The surface to picture is a stretch of beta strand, the loop residues at its ends, and the helices beside it. A strand offers backbone hydrogen bonds, while helices offer side chains to pack against. This surface belongs to our target, a PqqD family chaperone of lasso peptide biosynthesis from Micromonosporaceae.

Here is the target sequence: MTLRLHDDIVLNETEYGAVLLNQRRGTYWQLNPTGTAIIKAMLENDDVEATAKVLAERFDVDFERACQDVRSLVAEMQAAGAFR

Our binder is a nanobody, which starts as: QVQLQESGGGLVQAGGSLRLSCAASGSSISNYRMGWYRQAPGKEREQVAGISSGGSIYYADSVKGRFTISRDNDTVYLQMNSLKPEDTAVYYCAAERKRISPFILAAAYWGQGTQVTVSS

Predicted complex (target, then binder):
Amino acid sequence: MTLRLHDDIVLNETEYGAVLLNQRRGTYWQLNPTGTAIIKAMLENDDVEATAKVLAERFDVDFERACQDVRSLVAEMQAAGAFR
Amino acid sequence: QVQLQESGGGLVQAGGSLRLSCAASGSSISNYRMGWYRQAPGKEREQVAGISSGGSIYYADSVKGRFTISRDNDTVYLQMNSLKPEDTAVYYCAAERKRISPFILAAAYWGQGTQVTVSS
């Protein structure tokens, strides 16, 4: 099952990251470039390890730390109601 | 997830008072900047009051001296005194926090709103 945004939520890319906006409730999350890369990759492939590899290469971070960051951000956004 | 619910709105005569409450659930708002906003029909939503997590307070010029914002744990209040017909609007509570994590720079949550109507 592919990770998908909640029906009310849109992702709007910005020059320096992205904003996820719940259009019905008005809530939003402003992401930095790293967080944006994580969420976009997870929405495309729902693959923690593949996402973490890209993150580690792009942002010069340890792979195991990147896996933890990917899981943590997705879990936080899921608890906040961002995904189906 | 922070959920906000306003209460305390209603109909009041000019010169009267109302106390709005904003109850937070789901997560604590102790580290959030809280604000009260209002929107009259056909107008843009405007911030009328705010209170930072550190206690710094903001008031719009139009309500300064008449409105008082305060917070108590997971509830935020707006005491509205000397109400005028031009204060008629839907009042919204909002919570904003910055630097939530290494990846989330800011988030904001809004309540559903409570109607305040001030009759002349």

Every structure and binding outcome here is a computational estimate, and none has been measured. Residues are numbered sequentially along each chain, without an antibody numbering scheme. Each round makes substitutions in the parent sequence, meaning the best design so far, and all of them fall in the nanobody's CDR3 loop.

## Round 1: L105W

We begin by trading the binder's L105 for a much bulkier tryptophan. The starting design has no reliable placement on the target, so we cannot say what the leucine touches. The predicted effect is negative, and we keep the parent sequence. The variant cannot be placed reliably either, leaving no contacts to explain the result.

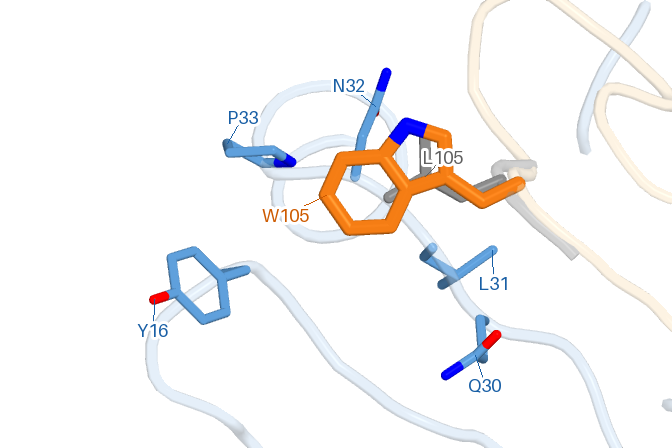
L105W is shown with target Y16, Q30, L31, N32 and P33, with the old side chain gray, the new one orange and target residues blue. Dashes in these pictures mark polar contacts in a single prediction; some don't hold up in repeat predictions, and the text doesn't count them.

## Round 2: F103Y/L105Y

Two hydrophobic binder residues with unknown partners become tyrosines, each bringing a polar hydroxyl. The pair has a negative predicted effect and is dropped. The pose remains uncertain, and we cannot separate the two substitutions.

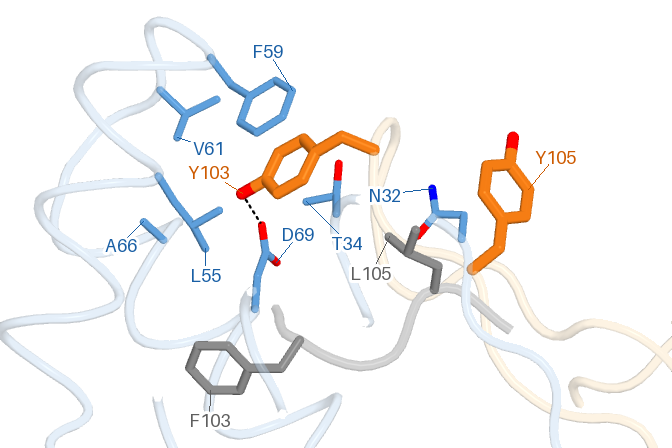
F103Y/L105Y appears near target N32, T34, F59 and D69, with the old binder laid onto the new pose.

## Round 3: I104Y/Y109F

Here binder position 104 gains an aromatic ring and position 109 loses a hydroxyl, with no trustworthy contacts for either old residue. The predicted effect comes out negative, so the parent sequence stays. Without a dependable pose, the cause is open.

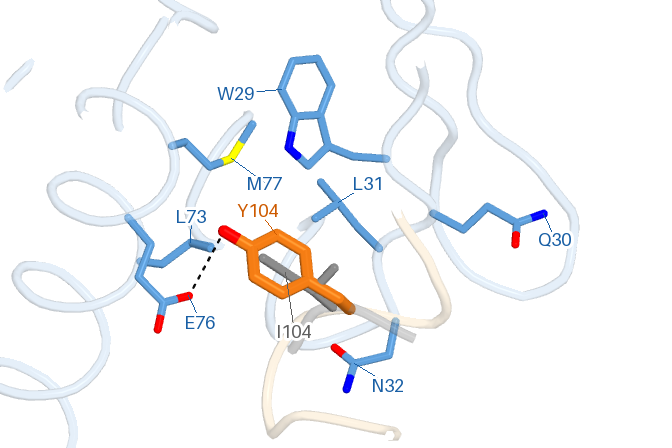
I104Y is drawn among target W29, L31, L73, E76 and M77.

## Round 4: Y109E

The binder's Y109, its partners undetermined, changes from aromatic to acidic. This is negative in the prediction, and we set it aside. The variant's placement is too uncertain to tell us why.

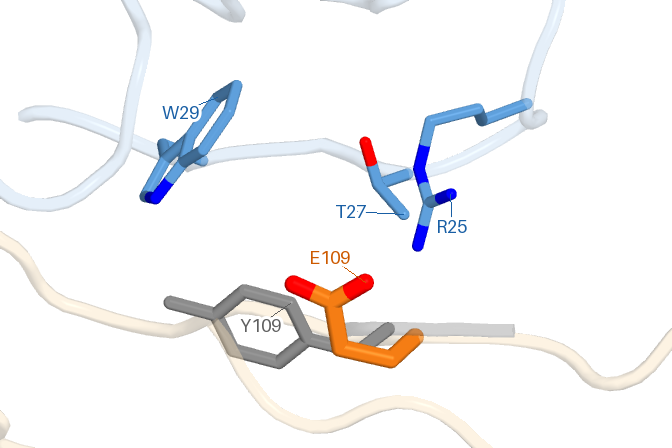
Y109E is shown beside target R25, T27 and W29.

## Round 5: A106L

Now the binder's small A106, whose contacts are also unknown, grows into leucine. We get a negative predicted effect and retain alanine. Again there is no settled pose to interpret.

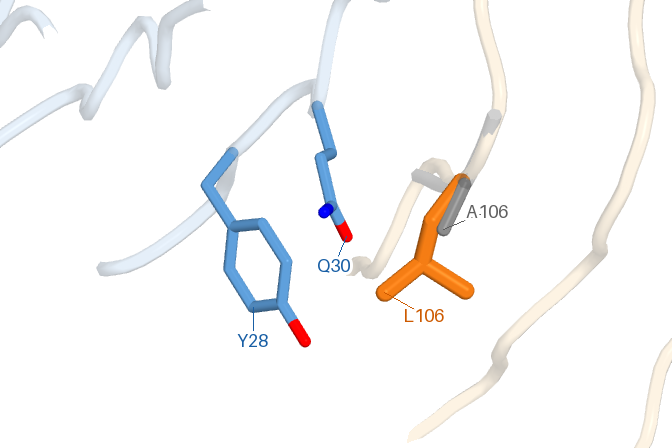
A106L appears with target Y28 and Q30.

## Round 6: I100V

This substitution trims one carbon from the binder's I100, which has no contacts we can trust. The predicted effect is positive, and V100 enters the parent sequence.

We now have a credible pose, with CDR3 running along the target strand. Yet V100 only grazes target E76, so its own contacts do not explain the gain. Perhaps the shorter side chain lets the loop settle into a suitable shape.

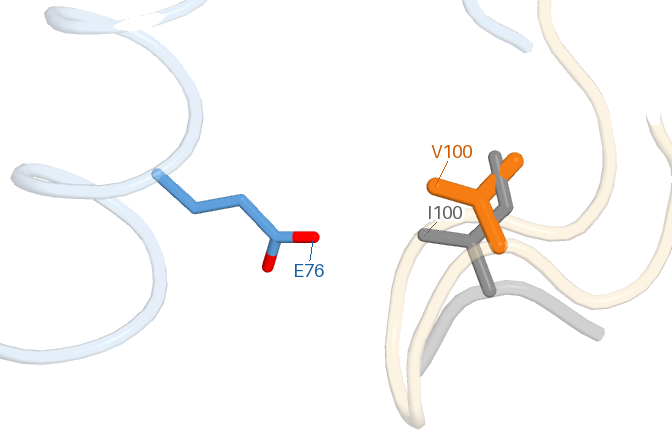
I100V is drawn with target E76.

## Round 7: A107L/A108N

The binder's A107 rests against target W29, while its A108 lies against target Y28 and shares a backbone hydrogen bond with it. They become leucine and asparagine. The predicted effect is strongly negative, and both alanines stay.

The reliable pose is gone. Leucine may crowd W29, or the polar asparagine may sit poorly against Y28, but we cannot assign the blame.

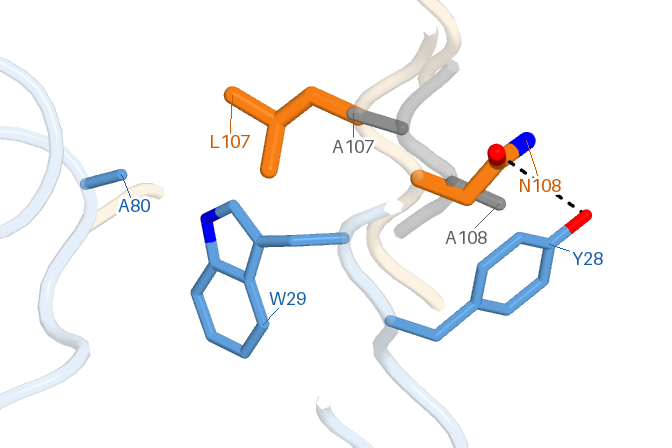
A107L/A108N is shown with target Y28, W29 and A80.

## Round 8: Y109E

We return to glutamate at binder position 109, now in a parent sequence whose tyrosine contacts target T27 and W29 and hydrogen bonds to W29. A large negative predicted effect follows, so tyrosine remains.

The variant can no longer be placed with confidence. Glutamate probably cannot replace the ring's broad packing surface, and its charge would be costly to shield from water.

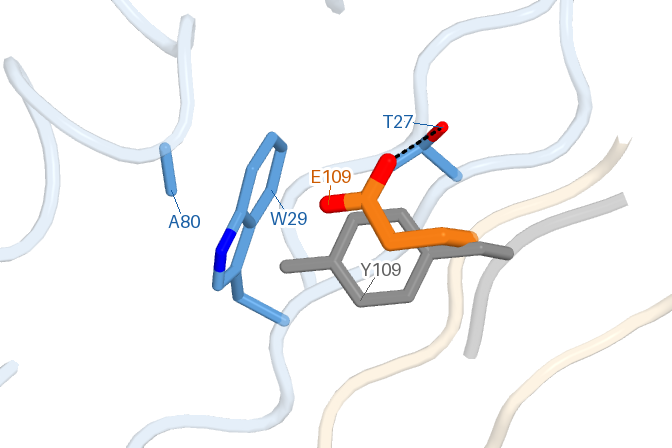
Y109E appears alongside target T27, W29 and A80.

## Round 9: S101N/I104Y

The binder's S101 hydrogen bonds to target E76, and its I104 nestles among target W29, L73, E76 and M77. Both grow, to asparagine and tyrosine. Together their predicted effect is strongly negative, and neither is kept.

With the pose now uncertain, one reading is that tyrosine is too large for the space between strand and helix. A disturbed hydrogen bond at position 101 could also contribute.

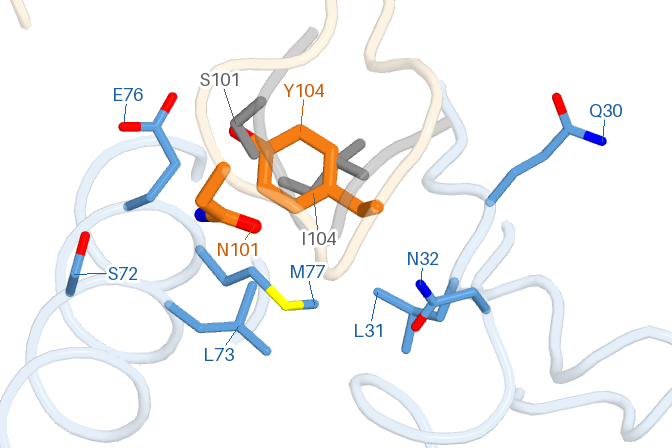
S101N/I104Y is drawn near target L31, S72, L73, E76 and M77.

## Round 10: Y109F

Suppose we remove only the hydroxyl from the binder's Y109, which lies against target T27 and W29 and hydrogen bonds to the latter. The predicted effect is negative, and we keep tyrosine.

Phenylalanine still touches T27 but loses both interactions with W29. Elsewhere, binder I104 loses target M77, and binder A107 loses W29. The hydroxyl therefore seems to help seat the surrounding loop as well as its own ring.

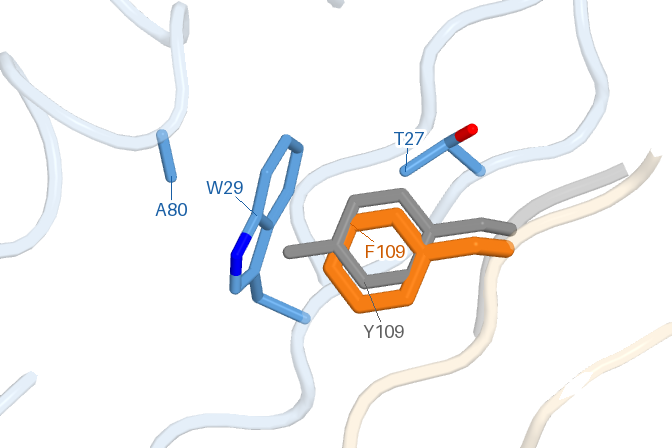
Y109F is shown with target T27, W29 and A80.

## Round 11: F103P

Proline replaces the binder's F103, which sits against target helix residues T34, G35, D69 and L73 and forms a backbone hydrogen bond with target N32. In the prediction the effect is strongly negative, leaving the parent sequence unchanged.

No dependable pose survives. Proline lacks both the aromatic ring and a backbone amide hydrogen, and it restricts the loop's shape. Any of these could matter.

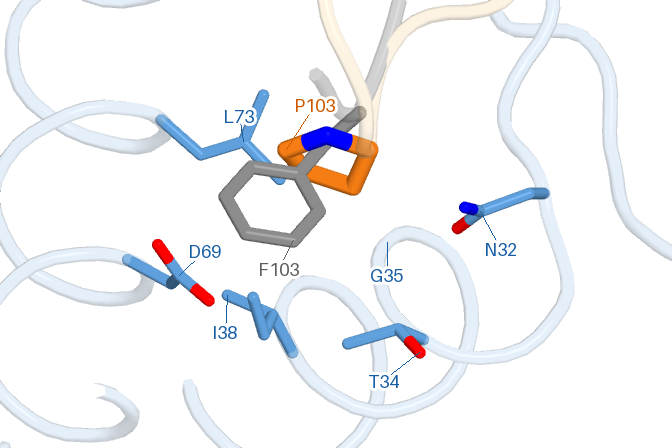
F103P appears among target N32, T34, G35, I38, D69 and L73.

## Round 12: F103L

The same F103, bonded to target N32 and lodged against the helices, now becomes leucine. Its predicted effect is negative, so phenylalanine stays.

Leucine keeps the backbone bond and touches target T34, D69 and L73, but not G35. Binder W110 gains a hydrogen bond to the backbone of target G26. Meanwhile, the bonds from binder Q1 to target A79 and binder S101 to target E76 disappear, as does binder I104's contact with target M77. A flat ring probably fills the space over the glycine better and steadies its neighbours.

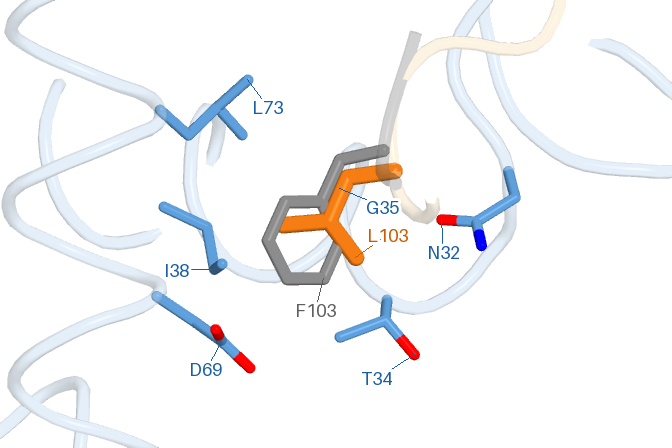
F103L is drawn with target N32, T34, G35, I38, D69 and L73.

## Round 13: E96P/L105Q

The binder's E96 hydrogen bonds to target Y28. Its L105 pairs backbone to backbone with target Q30 and touches Q30, L31 and N32. Changing them to proline and glutamine has a strongly negative predicted effect, and we discard the pair.

The placement becomes unreliable. Proline may distort the base of CDR3 while removing a hydrogen bond, or glutamine may be too polar to stand in for leucine.

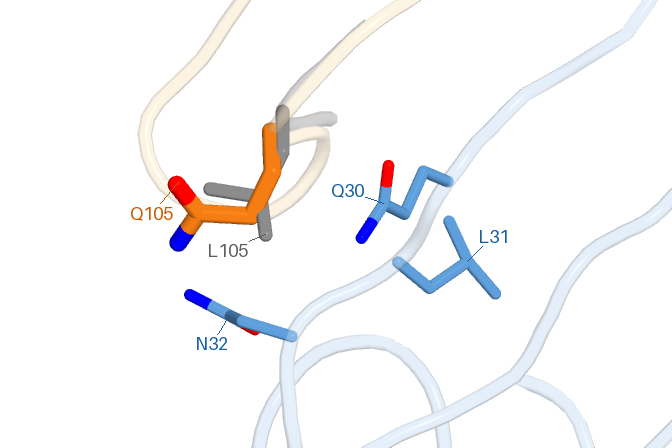
L105Q is shown beside target Q30, L31 and N32.

## Round 14: E96L/Y109R

Leucine replaces the binder's E96, the hydrogen bond partner of target Y28, and arginine replaces its Y109, which meets target T27 and W29. The predicted effect is large and negative. The parent sequence stands.

Again we lose a credible pose. Leucine's side chain cannot hydrogen bond, and flexible, charged arginine is probably a poor substitute for the ring. Neither is tested alone.

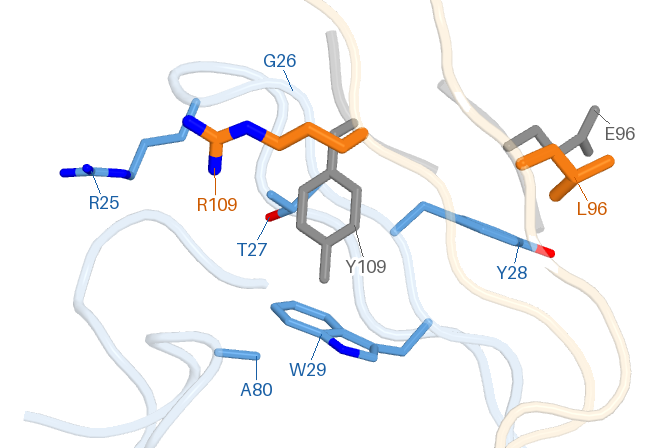
E96L/Y109R appears with target R25, G26, T27, Y28, W29 and A80.

## Round 15: I104V

The binder's I104, in contact with target W29, L73, E76 and M77, is shortened to valine. This has a positive predicted effect, and V104 joins V100 in the parent sequence.

Valine touches only W29, so notice that a design can improve while losing contacts. A plausible inference is that this space is tight, and a smaller beta-branched residue fits with less strain.

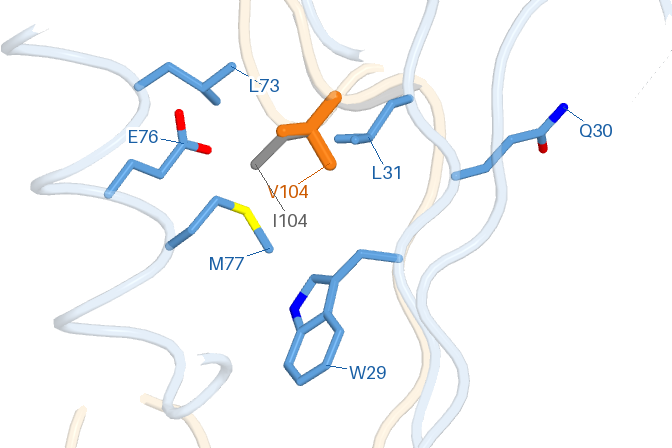
I104V is drawn among target W29, Q30, L31, L73, E76 and M77.

## Round 16: L105I/A108L

The binder's L105, touching target Q30, L31 and N32, becomes isoleucine, and its A108, against target Y28, becomes leucine. The predicted effect is positive, and we carry both forward.

Their backbone hydrogen bonds, to Q30 and Y28 respectively, persist. I105 now touches only Q30, and L108 still lies against Y28. Beta-branched isoleucine may favor an extended backbone, and leucine may cover more of the aromatic ring, but the credit belongs to the pair.

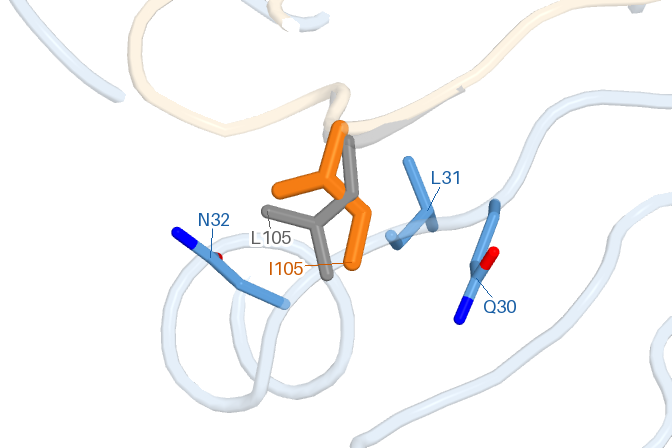
L105I is shown with target Q30, L31 and N32.

## Round 17: V104L/L108M

The binder's V104, against target W29, lengthens to leucine, while its L108, paired with target Y28, becomes methionine. Here the predicted effect is negative, and neither is adopted.

L104 reaches target W29, L31, E76 and M77, binder I105 picks up L31, and M108 keeps the Y28 interactions. The added contacts bring no net benefit. Crowding at position 104 would fit the earlier rounds, although methionine's flexibility could also be responsible.

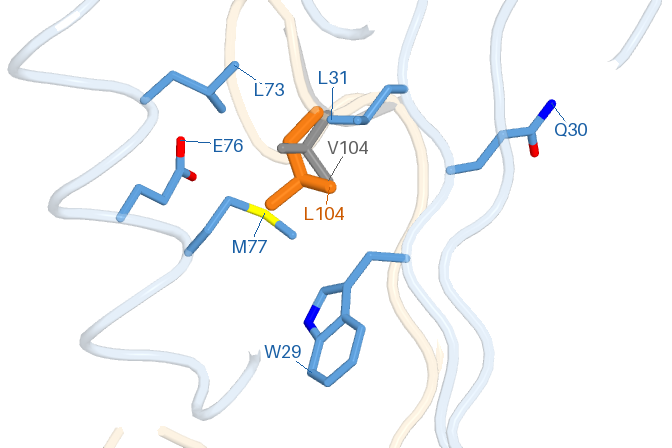
V104L appears among target W29, Q30, L31, L73, E76 and M77.

## What this target wants

The best design carries I100V/I104V/L105I/A108L. Relative to the start, the predicted effect is strongly positive, and the interface is modelled with confidence.

Its sequence is: QVQLQESGGGLVQAGGSLRLSCAASGSSISNYRMGWYRQAPGKEREQVAGISSGGSIYYADSVKGRFTISRDNDTVYLQMNSLKPEDTAVYYCAAERKRVSPFVIAALYWGQGTQVTVSS

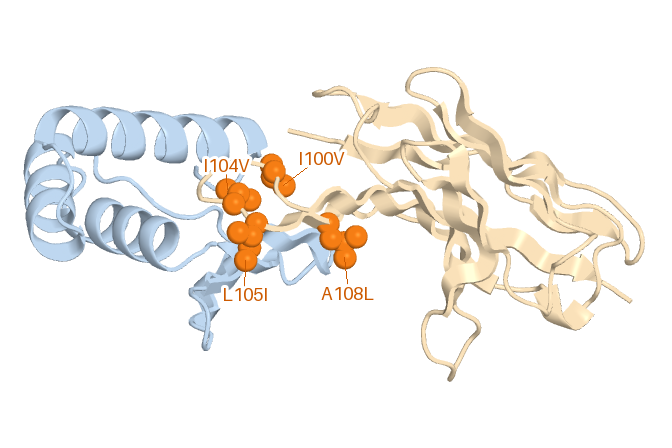
The whole final complex shows the target in pale blue and the binder in pale orange, with side chains that differ from the start as orange spheres.

The predictions favor a CDR3 that pairs with the target's backbone: binder F103 with target N32, binder I105 and A106 with target Q30, and binder L108 with target Y28. Around this core, binder S101 hydrogen bonds to target E76, and the backbone of binder P102 to N32. From the framework, W110 engages target R25, G26 and T27, and Q1 touches target A80.

For the binder's side chains, they favor phenylalanine at 103 against the helices and tyrosine, hydroxyl included, at 109 beside target W29. Valine is preferred to isoleucine at 100 and 104, and isoleucine at 105 with leucine at 108 is favored as a pair.

They disfavor proline or leucine at 103, and glutamate or phenylalanine at 109. With less certainty, because those substitutions come in pairs, they also argue against bulk at 104 or 107, polar residues at 105 or 108, and replacing E96 or S101. On this surface, the predictions appear to reward preserved backbone pairing and side chains that fit, more than additional contacts.